Biochemist: The target is a cyclic diguanosine monophosphate-binding protein from Gammaproteobacteria: MEDKRLFQRVLFSHDAKLIIAEQQWSTQILDLSLHGFLCTEPSLFPADTGDHVQLELKLGDEHIIKMNAIIAHVDKHMLGMKCHHIDLDSIAELKRLMQLNIANEELLNRDITQLAR

The starting antibody Fv, numbered sequentially along each chain, is: VH: QVQLVQSGAEVKKPGASVKVSCRASGYTSAPPSASWVRQAPGQGLEWMGWISLYGGLTDYSQKLQGRVTMTTDTSTNTVYMELRTLQSDDTAVYYCARKLFERNSNGEIGTTMVWGQGTTVTVSS VL: DVVMTQSPLSLPVTLGQPASISCRSSQSLGDGEGLADLNWFQQGPGQSPRRLIYKTLMRDSGVPDRFSGSGSGTDFTLKISRVEAEDVGVYYCMQASGNPRTFGGGTKVEIK

Predicted starting complex, target first:
């Protein structure tokens, strides 16, 4: 493990896409780690717990994270997602994103109780 | 087209275990999960749990927690359900089911479920 | 466990006429936002179950549009606009909001 802090969840709010069979569904990321993320359930979303979904998170023109995830739980229109597979380019982008957000969180927040399952 | 074929009927004594297989044939591009549902004679349906075919996630019915184990063999596209410490009220037809995502007649992504033929498990002394 | 109560238990129907099946949950299946995770299944005689409806009103692929679902909170309904001979069997609702997921007791639909 290079940096144990990269495996903690950080608060991160950003629009993203969930993809099933080439159709996209808009979502919002609410927290993020190297192991998974929490996001909003799209309207009329056909997937539920146990289904596989692809995440596409565009942070800028050259900063795209693609991840295959499994819906680990669904609660009150929130999807708890576990990372199943992520390619090398995307994990590099995710690590960069995590490092930036960890530094910001350390300056601002010591009281957040984690809701990890 | 996807078909789910389950292993054959089993007769067991109380206290034994049973392991039912469910093999998918027909190719799909998306990794699916598999669910297990059982139906006692003359009764309604009872959800047992699900397993992700990749990644190893499971969610078991609280009623069966500790007695049920679901596993996969991705090389054969097969899921297994093992129920241990069998009792007479575990006599049932056991079904596997798998969700598929496909484009419906409106061009939108919809879903369907494919079901196995069922496996009768009889627990008698 | 969330208890799902169906009515009627038996529903004799006439071909070509509408039919309606009610399902009530012992606790709310949602907070009023989005669709409740309430499914409907049909099981013909001697057959495996078949899912008809998911998330209250979404039809599975290949399910005829004469089937429709509605409801919210604790009260849900499956409607068949024009009953056909193939619609016989037992219909089950199921909530998937909690663990365990639970089915209703079933409604047997028969042609009279």
């Amino acid at each position: 493990m290079e940096d144990k802090r990269l495996f903690q969840r950080v608060l991160f709010s950003h629009d993203a896409k969930l993809i099933i069979a080439e159709q996209q569904w808009s979502t919002q990321i609410l927290d993020l780690s190297l192991h998974g993320f929490l996001c909003t359930e799209p309207s009329l979303f056909p997937a539920d717990t146990g289904d596989h979904v692809q995440l596409e998170l565009k942070l800028g023109d050259e900063h795209i994270i693609k991840m295959n995830a499994i819906i680990a739980h669904v609660d009150k229109h929130m999807l708890g997602m576990k990372c199943h597979h992520i390619d090398l380019d995307s994990i590099a982008e995710l690590k960069r994103l995590m490092q930036l957000n960890i530094a910001n969180e350390e300056l601002l927040n010591r009281d957040i109780t984690q809701l990890a399952r | 087209q996807v078909q789910l074929v389950q292993s054959g009927a089993e007769v067991k004594k109380p206290g034994a275990s049973v392991k039912v297989s469910c093999r998918a044939s027909g190719y799909t591009s998306a990794p699916p999960s598999a669910s297990w549902v059982r139906q006692a004679p003359g009764q309604g349906l009872e959800w047992m749990g699900w397993i992700s075919l990749y990644g190893g996630l499971t969610d078991y019915s609280q009623k069966l927690q500790g007695r049920v184990t679901m596993t996969t063999d991705t090389s054969t596209n097969t899921v297994y359900m093992e129920l241990r410490t069998l009792q007479s009220d575990d006599t049932a037809v056991y079904y596997c089911a798998r969700k598929l995502f496909e484009r419906n007649s409106n061009g939108e992504i919809g879903t369907t479920m494919v079901w196995g033929q069922g496996t009768t498990v009889t627990v008698s002394s | 466990d969330v208890v799902m109560t169906q009515s009627p238990l038996s529903l004799p129907v006439t071909l070509g006429q509408p039919a309606s099946i009610s399902c009530r949950s012992s606790q709310s299946l949602g907070d009023g936002e989005g669709l409740a995770d309430l499914n409907w299944f049909q099981q013909g005689p001697g057959q495996s179950p078949r899912r008809l409806i998911y998330k209250t009103l979404m039809r599975d692929s290949g399910v005829p549009d004469r089937f429709s679902g509605s409801g919210s909170g604790t009260d849900f309904t499956l409607k068949i606009s024009r009953v056909e001979a193939e619609d016989v069997g037992v219909y089950y609702c199921m909530q998937a909001s909690g663990n365990p997921r639970t089915f209703g007791g079933g409604t047997k639909v028969e042609i009279k």

Structural biologist: All structures and binding changes here are computed predictions, not laboratory measurements.

Biochemist: VH Ser52 hydrogen-bonds to target His52 and touches Ile70, while VL Leu35 grazes target Leu44. Is binding lost with VH S52D + VL L35K?

Structural biologist: No, predicted binding is preserved, and the parent sequence stays. VH Asp52 keeps both contacts, and VL Lys35 gives up only a marginal one.

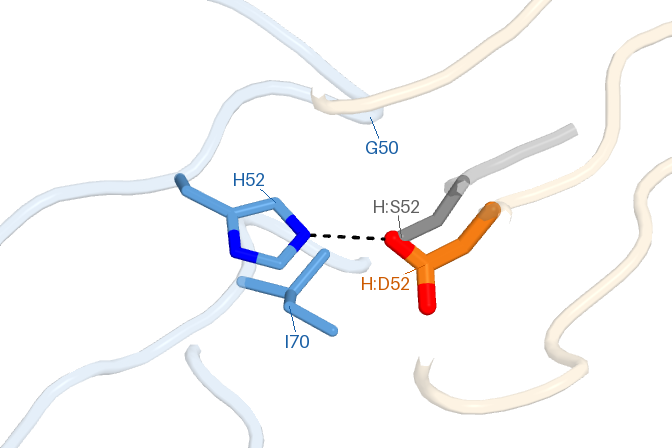
VH S52D beside target Gly50, His52 and Ile70, with the old side chain gray, the new one orange and target residues blue. Only one of the repeated predictions is pictured each time, with dashes for its possible hydrogen bonds; the description keeps to bonds found in a majority of the models.

Biochemist: VH Pro31 rests on target His52. VL Lys55 forms a salt bridge with target Glu41 and bonds to the Phe45 backbone. VH P31F + VL K55H would impair recognition. True?

Structural biologist: True, predicted recognition suffers. No reliable pose emerges, so blaming the loss of lysine's charge is only a guess.

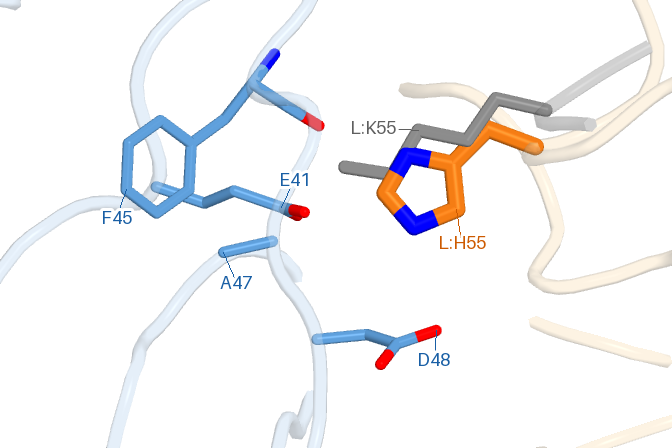
VL K55H near target Glu41, Phe45, Ala47 and Asp48.

Biochemist: VH P32S + VH G56D + VL G32I replaces three residues lacking steady target contacts. Does this candidate bind more poorly, as my colleague thinks?

Structural biologist: No, it is predicted to bind far more strongly and becomes the parent sequence. VH Ser32 hydrogen-bonds to target Asp51, VH Asp56 bonds to target His84 and touches Ile70, and VL Ile32 meets target His77. A few contacts disappear, but VH Ser33, VH Trp50 and VL Arg101 gain polar links to target Asp51, Thr49 and Asp48, respectively. Engaging that acidic stretch probably helps, though no single substitution can be credited.

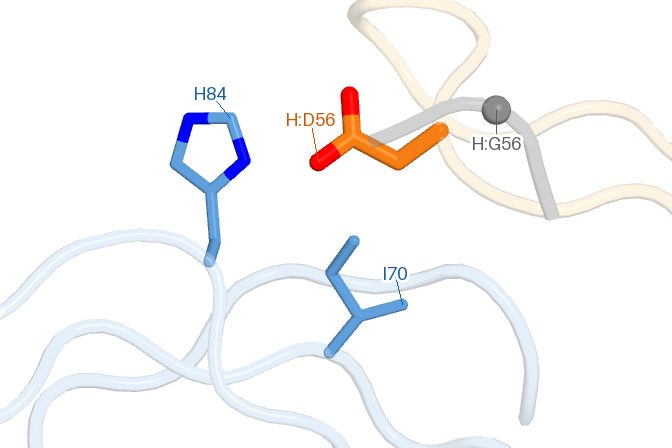
VH G56D with target Ile70 and His84.

Biochemist: VL Gly30 brushes target His77, and VL Arg101 pairs with target Asp48 and bonds to Thr49. Is VL G30D + VL R101L an upgrade?

Structural biologist: No, a predicted downgrade. Neither new residue makes steady contact. Losing a salt bridge while adding negative charge probably suits this acidic surface poorly.

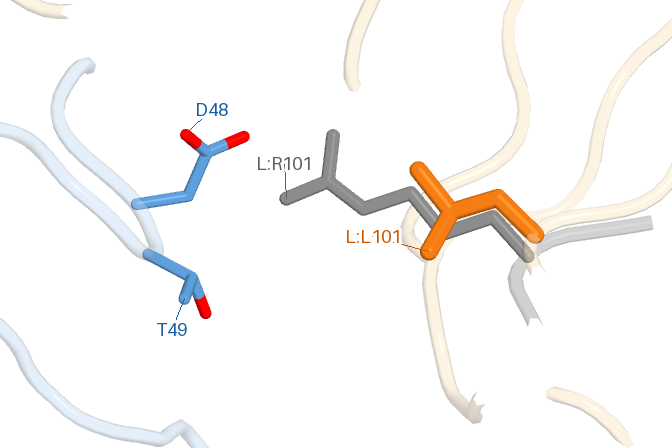
VL R101L with target Asp48 and Thr49.

Biochemist: VH Ile109 contacts target Ala21, Gln23 and Trp25, and VL Ser97 skims target Val74. If the parent sequence acquires VH I109L + VL S97R, which way does binding move?

Structural biologist: Upward, by prediction, so both carry forward. VH Leu109 lies against target Gln23 and Trp25, VL Arg97 reaches target Val74, and VH Arg103 gains a bond to the target's Glu22 backbone. These additions may outweigh the hydrogen bonds lost at VH positions 32 and 109.

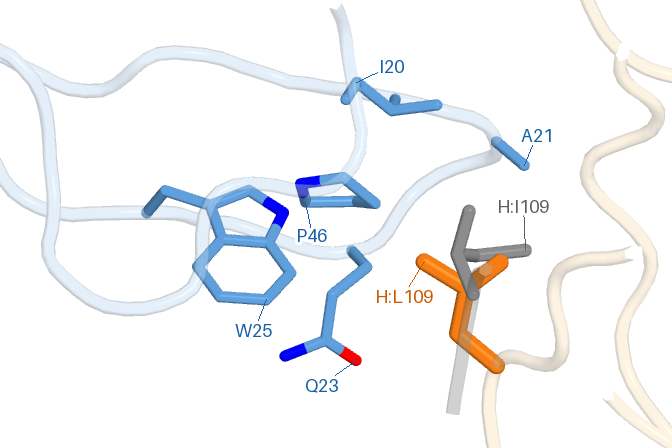
VH I109L among target Ile20, Ala21, Gln23, Trp25 and Pro46.

Biochemist: VH Ser29 has no steady contact, VH Ser33 touches target Gly50 and bonds twice to Asp51, and VH Tyr54 leans on target His52 and His84. How would VH S29N + VH S33V + VH Y54T change engagement?

Structural biologist: It greatly weakens predicted engagement. VH Asn29 adds no contact, VH Val33 loses both bonds, and VH Thr54 no longer reaches target His84. Removing the serine hydroxyl and the aromatic ring may both matter.

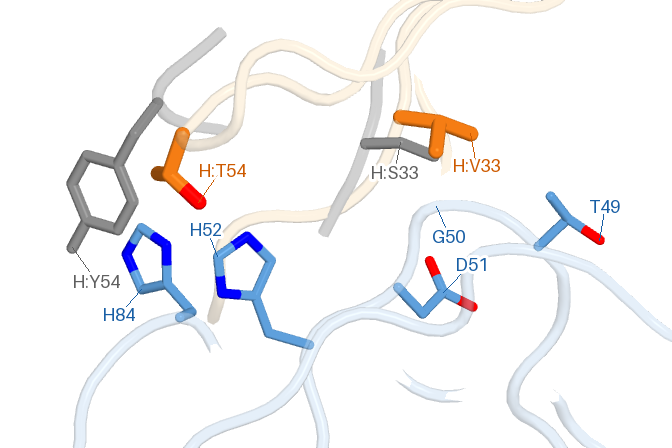
VH S33V + VH Y54T with target Gly50, Asp51, His52 and His84.

Biochemist: So VH Ser33 and VH Tyr54 keep those contacts, with VH Leu109 against target Gln23 and Trp25. Is binding lost with VH S33Q + VH Y54N + VH L109I?

Structural biologist: Yes, predicted binding declines. VH Gln33 bonds to the target's Thr49 backbone but holds Asp51 only through its own backbone, perhaps because glutamine is too long. VH Asn54 bonds to target His84 while VH Asp56 lets go, and VH Ile109 misses target Trp25.

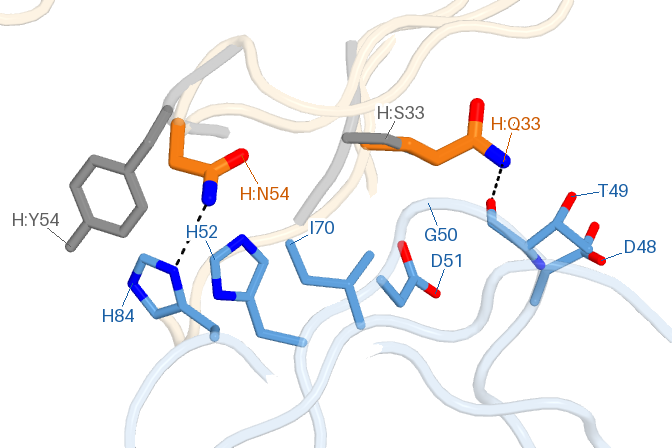
VH S33Q + VH Y54N with target Thr49, Asp51, His52 and His84.

Biochemist: VH Ser33 still holds target Asp51. VH Arg103 bonds to the target backbone at Ala21 and Glu22, and VL Tyr54, in the framework, touches target Pro46. VH S33N + VH R103A + VL Y54W would impair recognition. True?

Structural biologist: Not true; predicted recognition improves, making this the parent sequence. VH Asn33 keeps both bonds to target Asp51 and adds one to the Thr49 backbone. VL Trp54 covers target Leu44, Phe45 and Pro46. The short amide and broader ring plausibly outweigh the bonds that VH Ala103 cannot make.

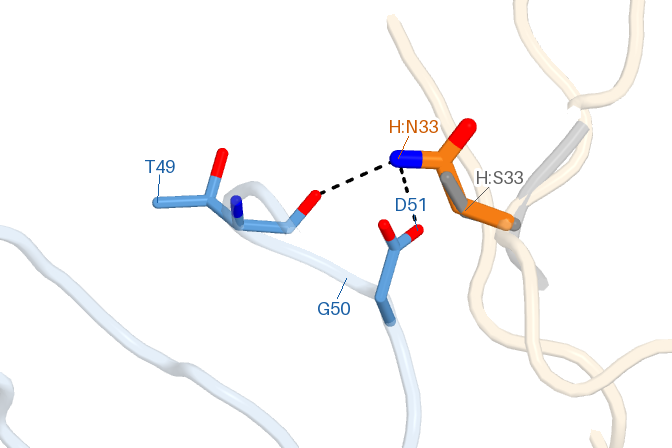
VH S33N with target Thr49, Gly50 and Asp51.

Biochemist: VH Glu108 grazes target Gln23, VL Leu35 now contacts target Glu41 and His77, and VL Arg101 holds target Asp48 and Thr49. My colleague expects poorer binding from VH E108D + VL L35W + VL R101K. Is that so?

Structural biologist: No, modelled binding is comparable, and the parent sequence stays. VH Asp108 remains peripheral, and VL Trp35 adds target Ser43. VL Lys101 loses the salt bridge, but VH Lys99 picks up target Asp48, possibly compensating.

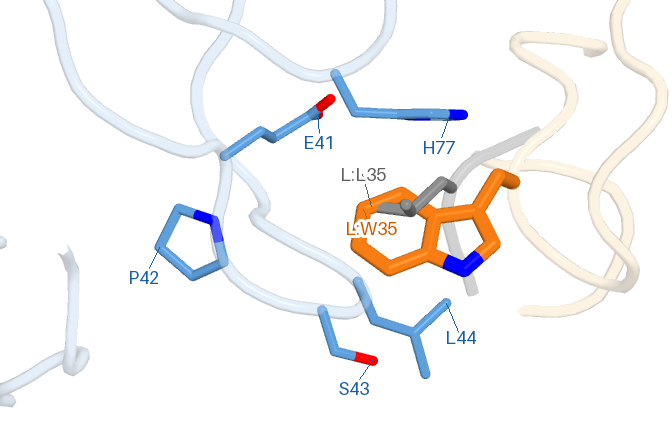
VL L35W with target Glu41, Ser43 and His77.

Biochemist: VH Asn33 bonds to target Thr49 and Asp51, VH Trp50 covers target Thr49 and Gly50, and VH Phe101 meets target Ile20 and Pro46. Is VH N33D + VH W50H + VH F101L an upgrade?

Structural biologist: No, a large predicted downgrade, with no dependable pose to inspect. Placing a carboxylate beside target Asp51 while shrinking two aromatic residues could be responsible.

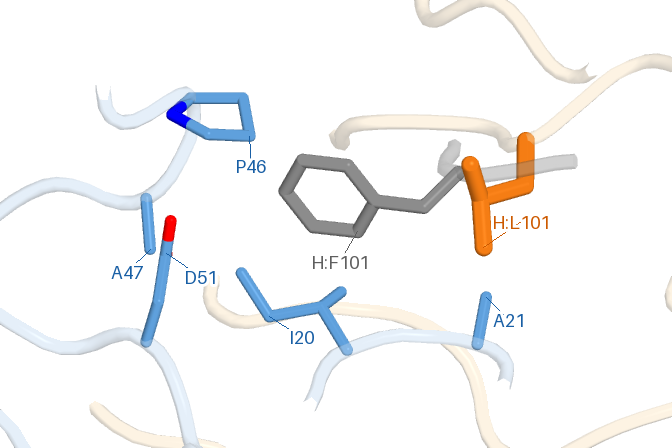
VH F101L, overlaid on the parent sequence's pose, near target Ile20, Pro46 and Asp51.

Biochemist: Alongside VH Asn33 and its bonds, VH Ser52 touches target Gly50 and Ile70, while VL Arg97 now lacks steady contact. Where would binding move with VH N33Y + VH S52L + VL R97Y?

Structural biologist: Sharply downward, the prediction says. This candidate's placement is uncertain, but two bulkier side chains might crowd the target around Gly50.

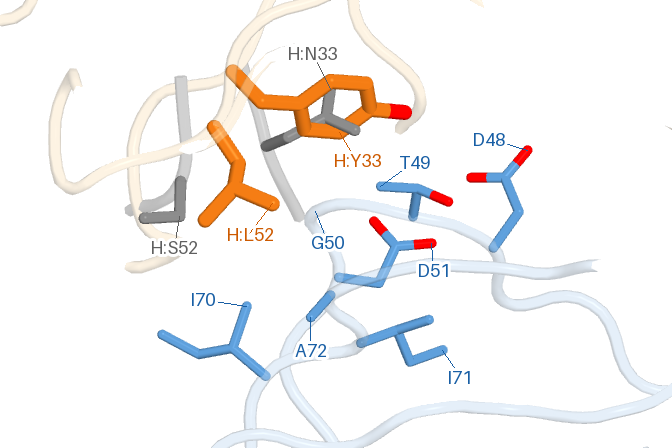
VH N33Y + VH S52L near target Thr49, Gly50, Asp51 and Ile70.

Biochemist: VH Asn33 holds target Thr49 and Asp51, VH Tyr54 contacts target His52 and His84, and the VH Gly107 backbone bonds to target Gln23. How would VH N33M + VH Y54F + VH G107Q change engagement?

Structural biologist: Modelled engagement weakens greatly. VH Phe54 and VH Gln107 preserve those contacts, but VH Met33 merely rests on target Gly50. Its missing hydrogen bonds are the likeliest cause.

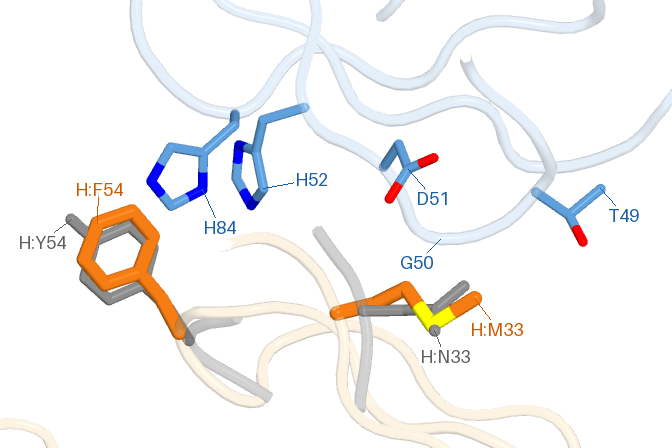
VH N33M + VH Y54F with target Thr49, Gly50, Asp51, His52 and His84.

Biochemist: VH Leu57 spans target Ile70, Ala72 and Lys82. VL Gly34 shares a backbone hydrogen bond with target Leu44, and VL Leu35 touches target Glu41 and His77. Is binding lost with VH L57P + VL G34R + VL L35V?

Structural biologist: Yes, predicted binding falls steeply. VL Arg34 trades target Leu44 for Glu41 and His77, and VL Val35 does the reverse. VH Pro57 misses target Lys82, and VH Asn33 loses its side-chain bond to target Asp51. Adding proline or removing glycine may distort the loops.

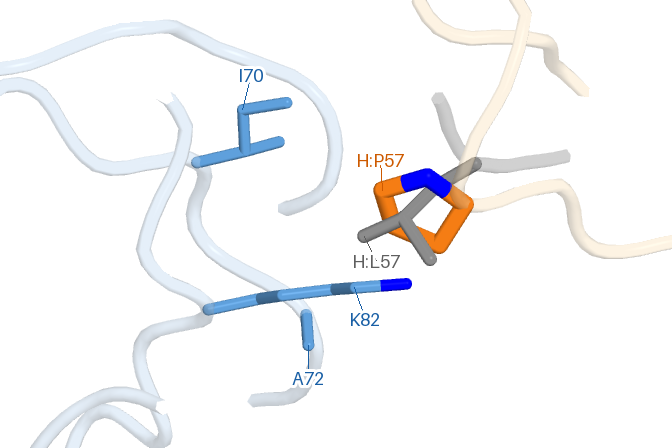
VH L57P with target Ile70, Ala72 and Lys82.

Biochemist: VH Leu53 skims target Gly50 and His52, VH Tyr54 meets target His52 and His84, and VH Gly107 bonds to target Gln23. VH L53G + VH Y54F + VH G107A would impair recognition. True?

Structural biologist: Not true; predicted recognition stays steady, and the parent sequence is retained. VH Gly53 and VH Ala107 make only glancing contact. VH Phe54 keeps both target histidines, suggesting that the tyrosine hydroxyl is dispensable.

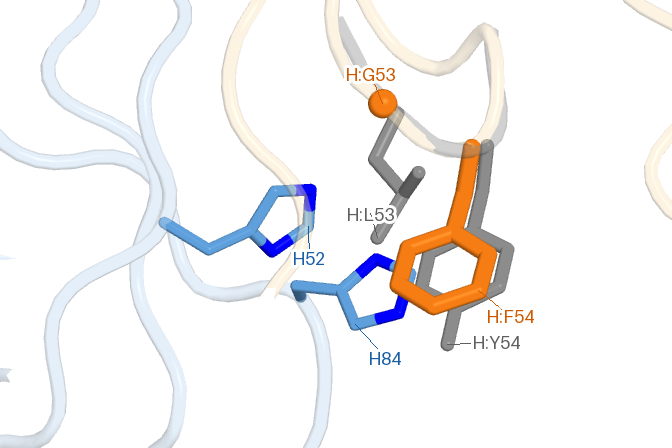
VH Y54F + VH L53G with target His52 and His84.

Biochemist: Which candidate is best overall?

Structural biologist: The one carrying VH P32S + S33N + G56D + R103A + I109L and VL G32I + Y54W + S97R. It has a confidently modelled interface and is predicted to bind far better than the start: VH: QVQLVQSGAEVKKPGASVKVSCRASGYTSAPSNASWVRQAPGQGLEWMGWISLYGDLTDYSQKLQGRVTMTTDTSTNTVYMELRTLQSDDTAVYYCARKLFEANSNGELGTTMVWGQGTTVTVSS VL: DVVMTQSPLSLPVTLGQPASISCRSSQSLGDIEGLADLNWFQQGPGQSPRRLIWKTLMRDSGVPDRFSGSGSGTDFTLKISRVEAEDVGVYYCMQARGNPRTFGGGTKVEIK

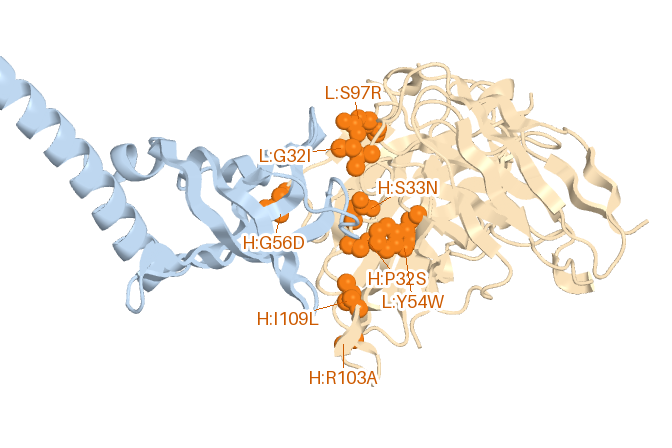
The final complex, with the target pale blue, the binder pale orange and side chains that differ from the start as orange spheres.

Biochemist: What does this target want from a binder?

Structural biologist: The predictions favor polar partners for target Asp48 through Asp51: a short, neutral hydrogen-bond donor such as asparagine at VH 33, tryptophan at VH 50, and positive charges at VH 99 and VL 101. VL Lys55 similarly complements target Glu41.

Around that core, they favor an aromatic ring at VH 54 against target His52 and His84, with VH Asp56 and VH Leu57 over target Ile70. Hydrophobic VH Phe101, VH Leu109 and VL Trp54 cover the target's patch of Ile20, Trp25 and Leu44 through Pro46.

They argue against hydrophobic, long or acidic residues at VH 33, removing positive charges that face the target's acids, shrinking the interface aromatics, and proline at VH 57. Every candidate combines substitutions, so each single-position preference remains an inference.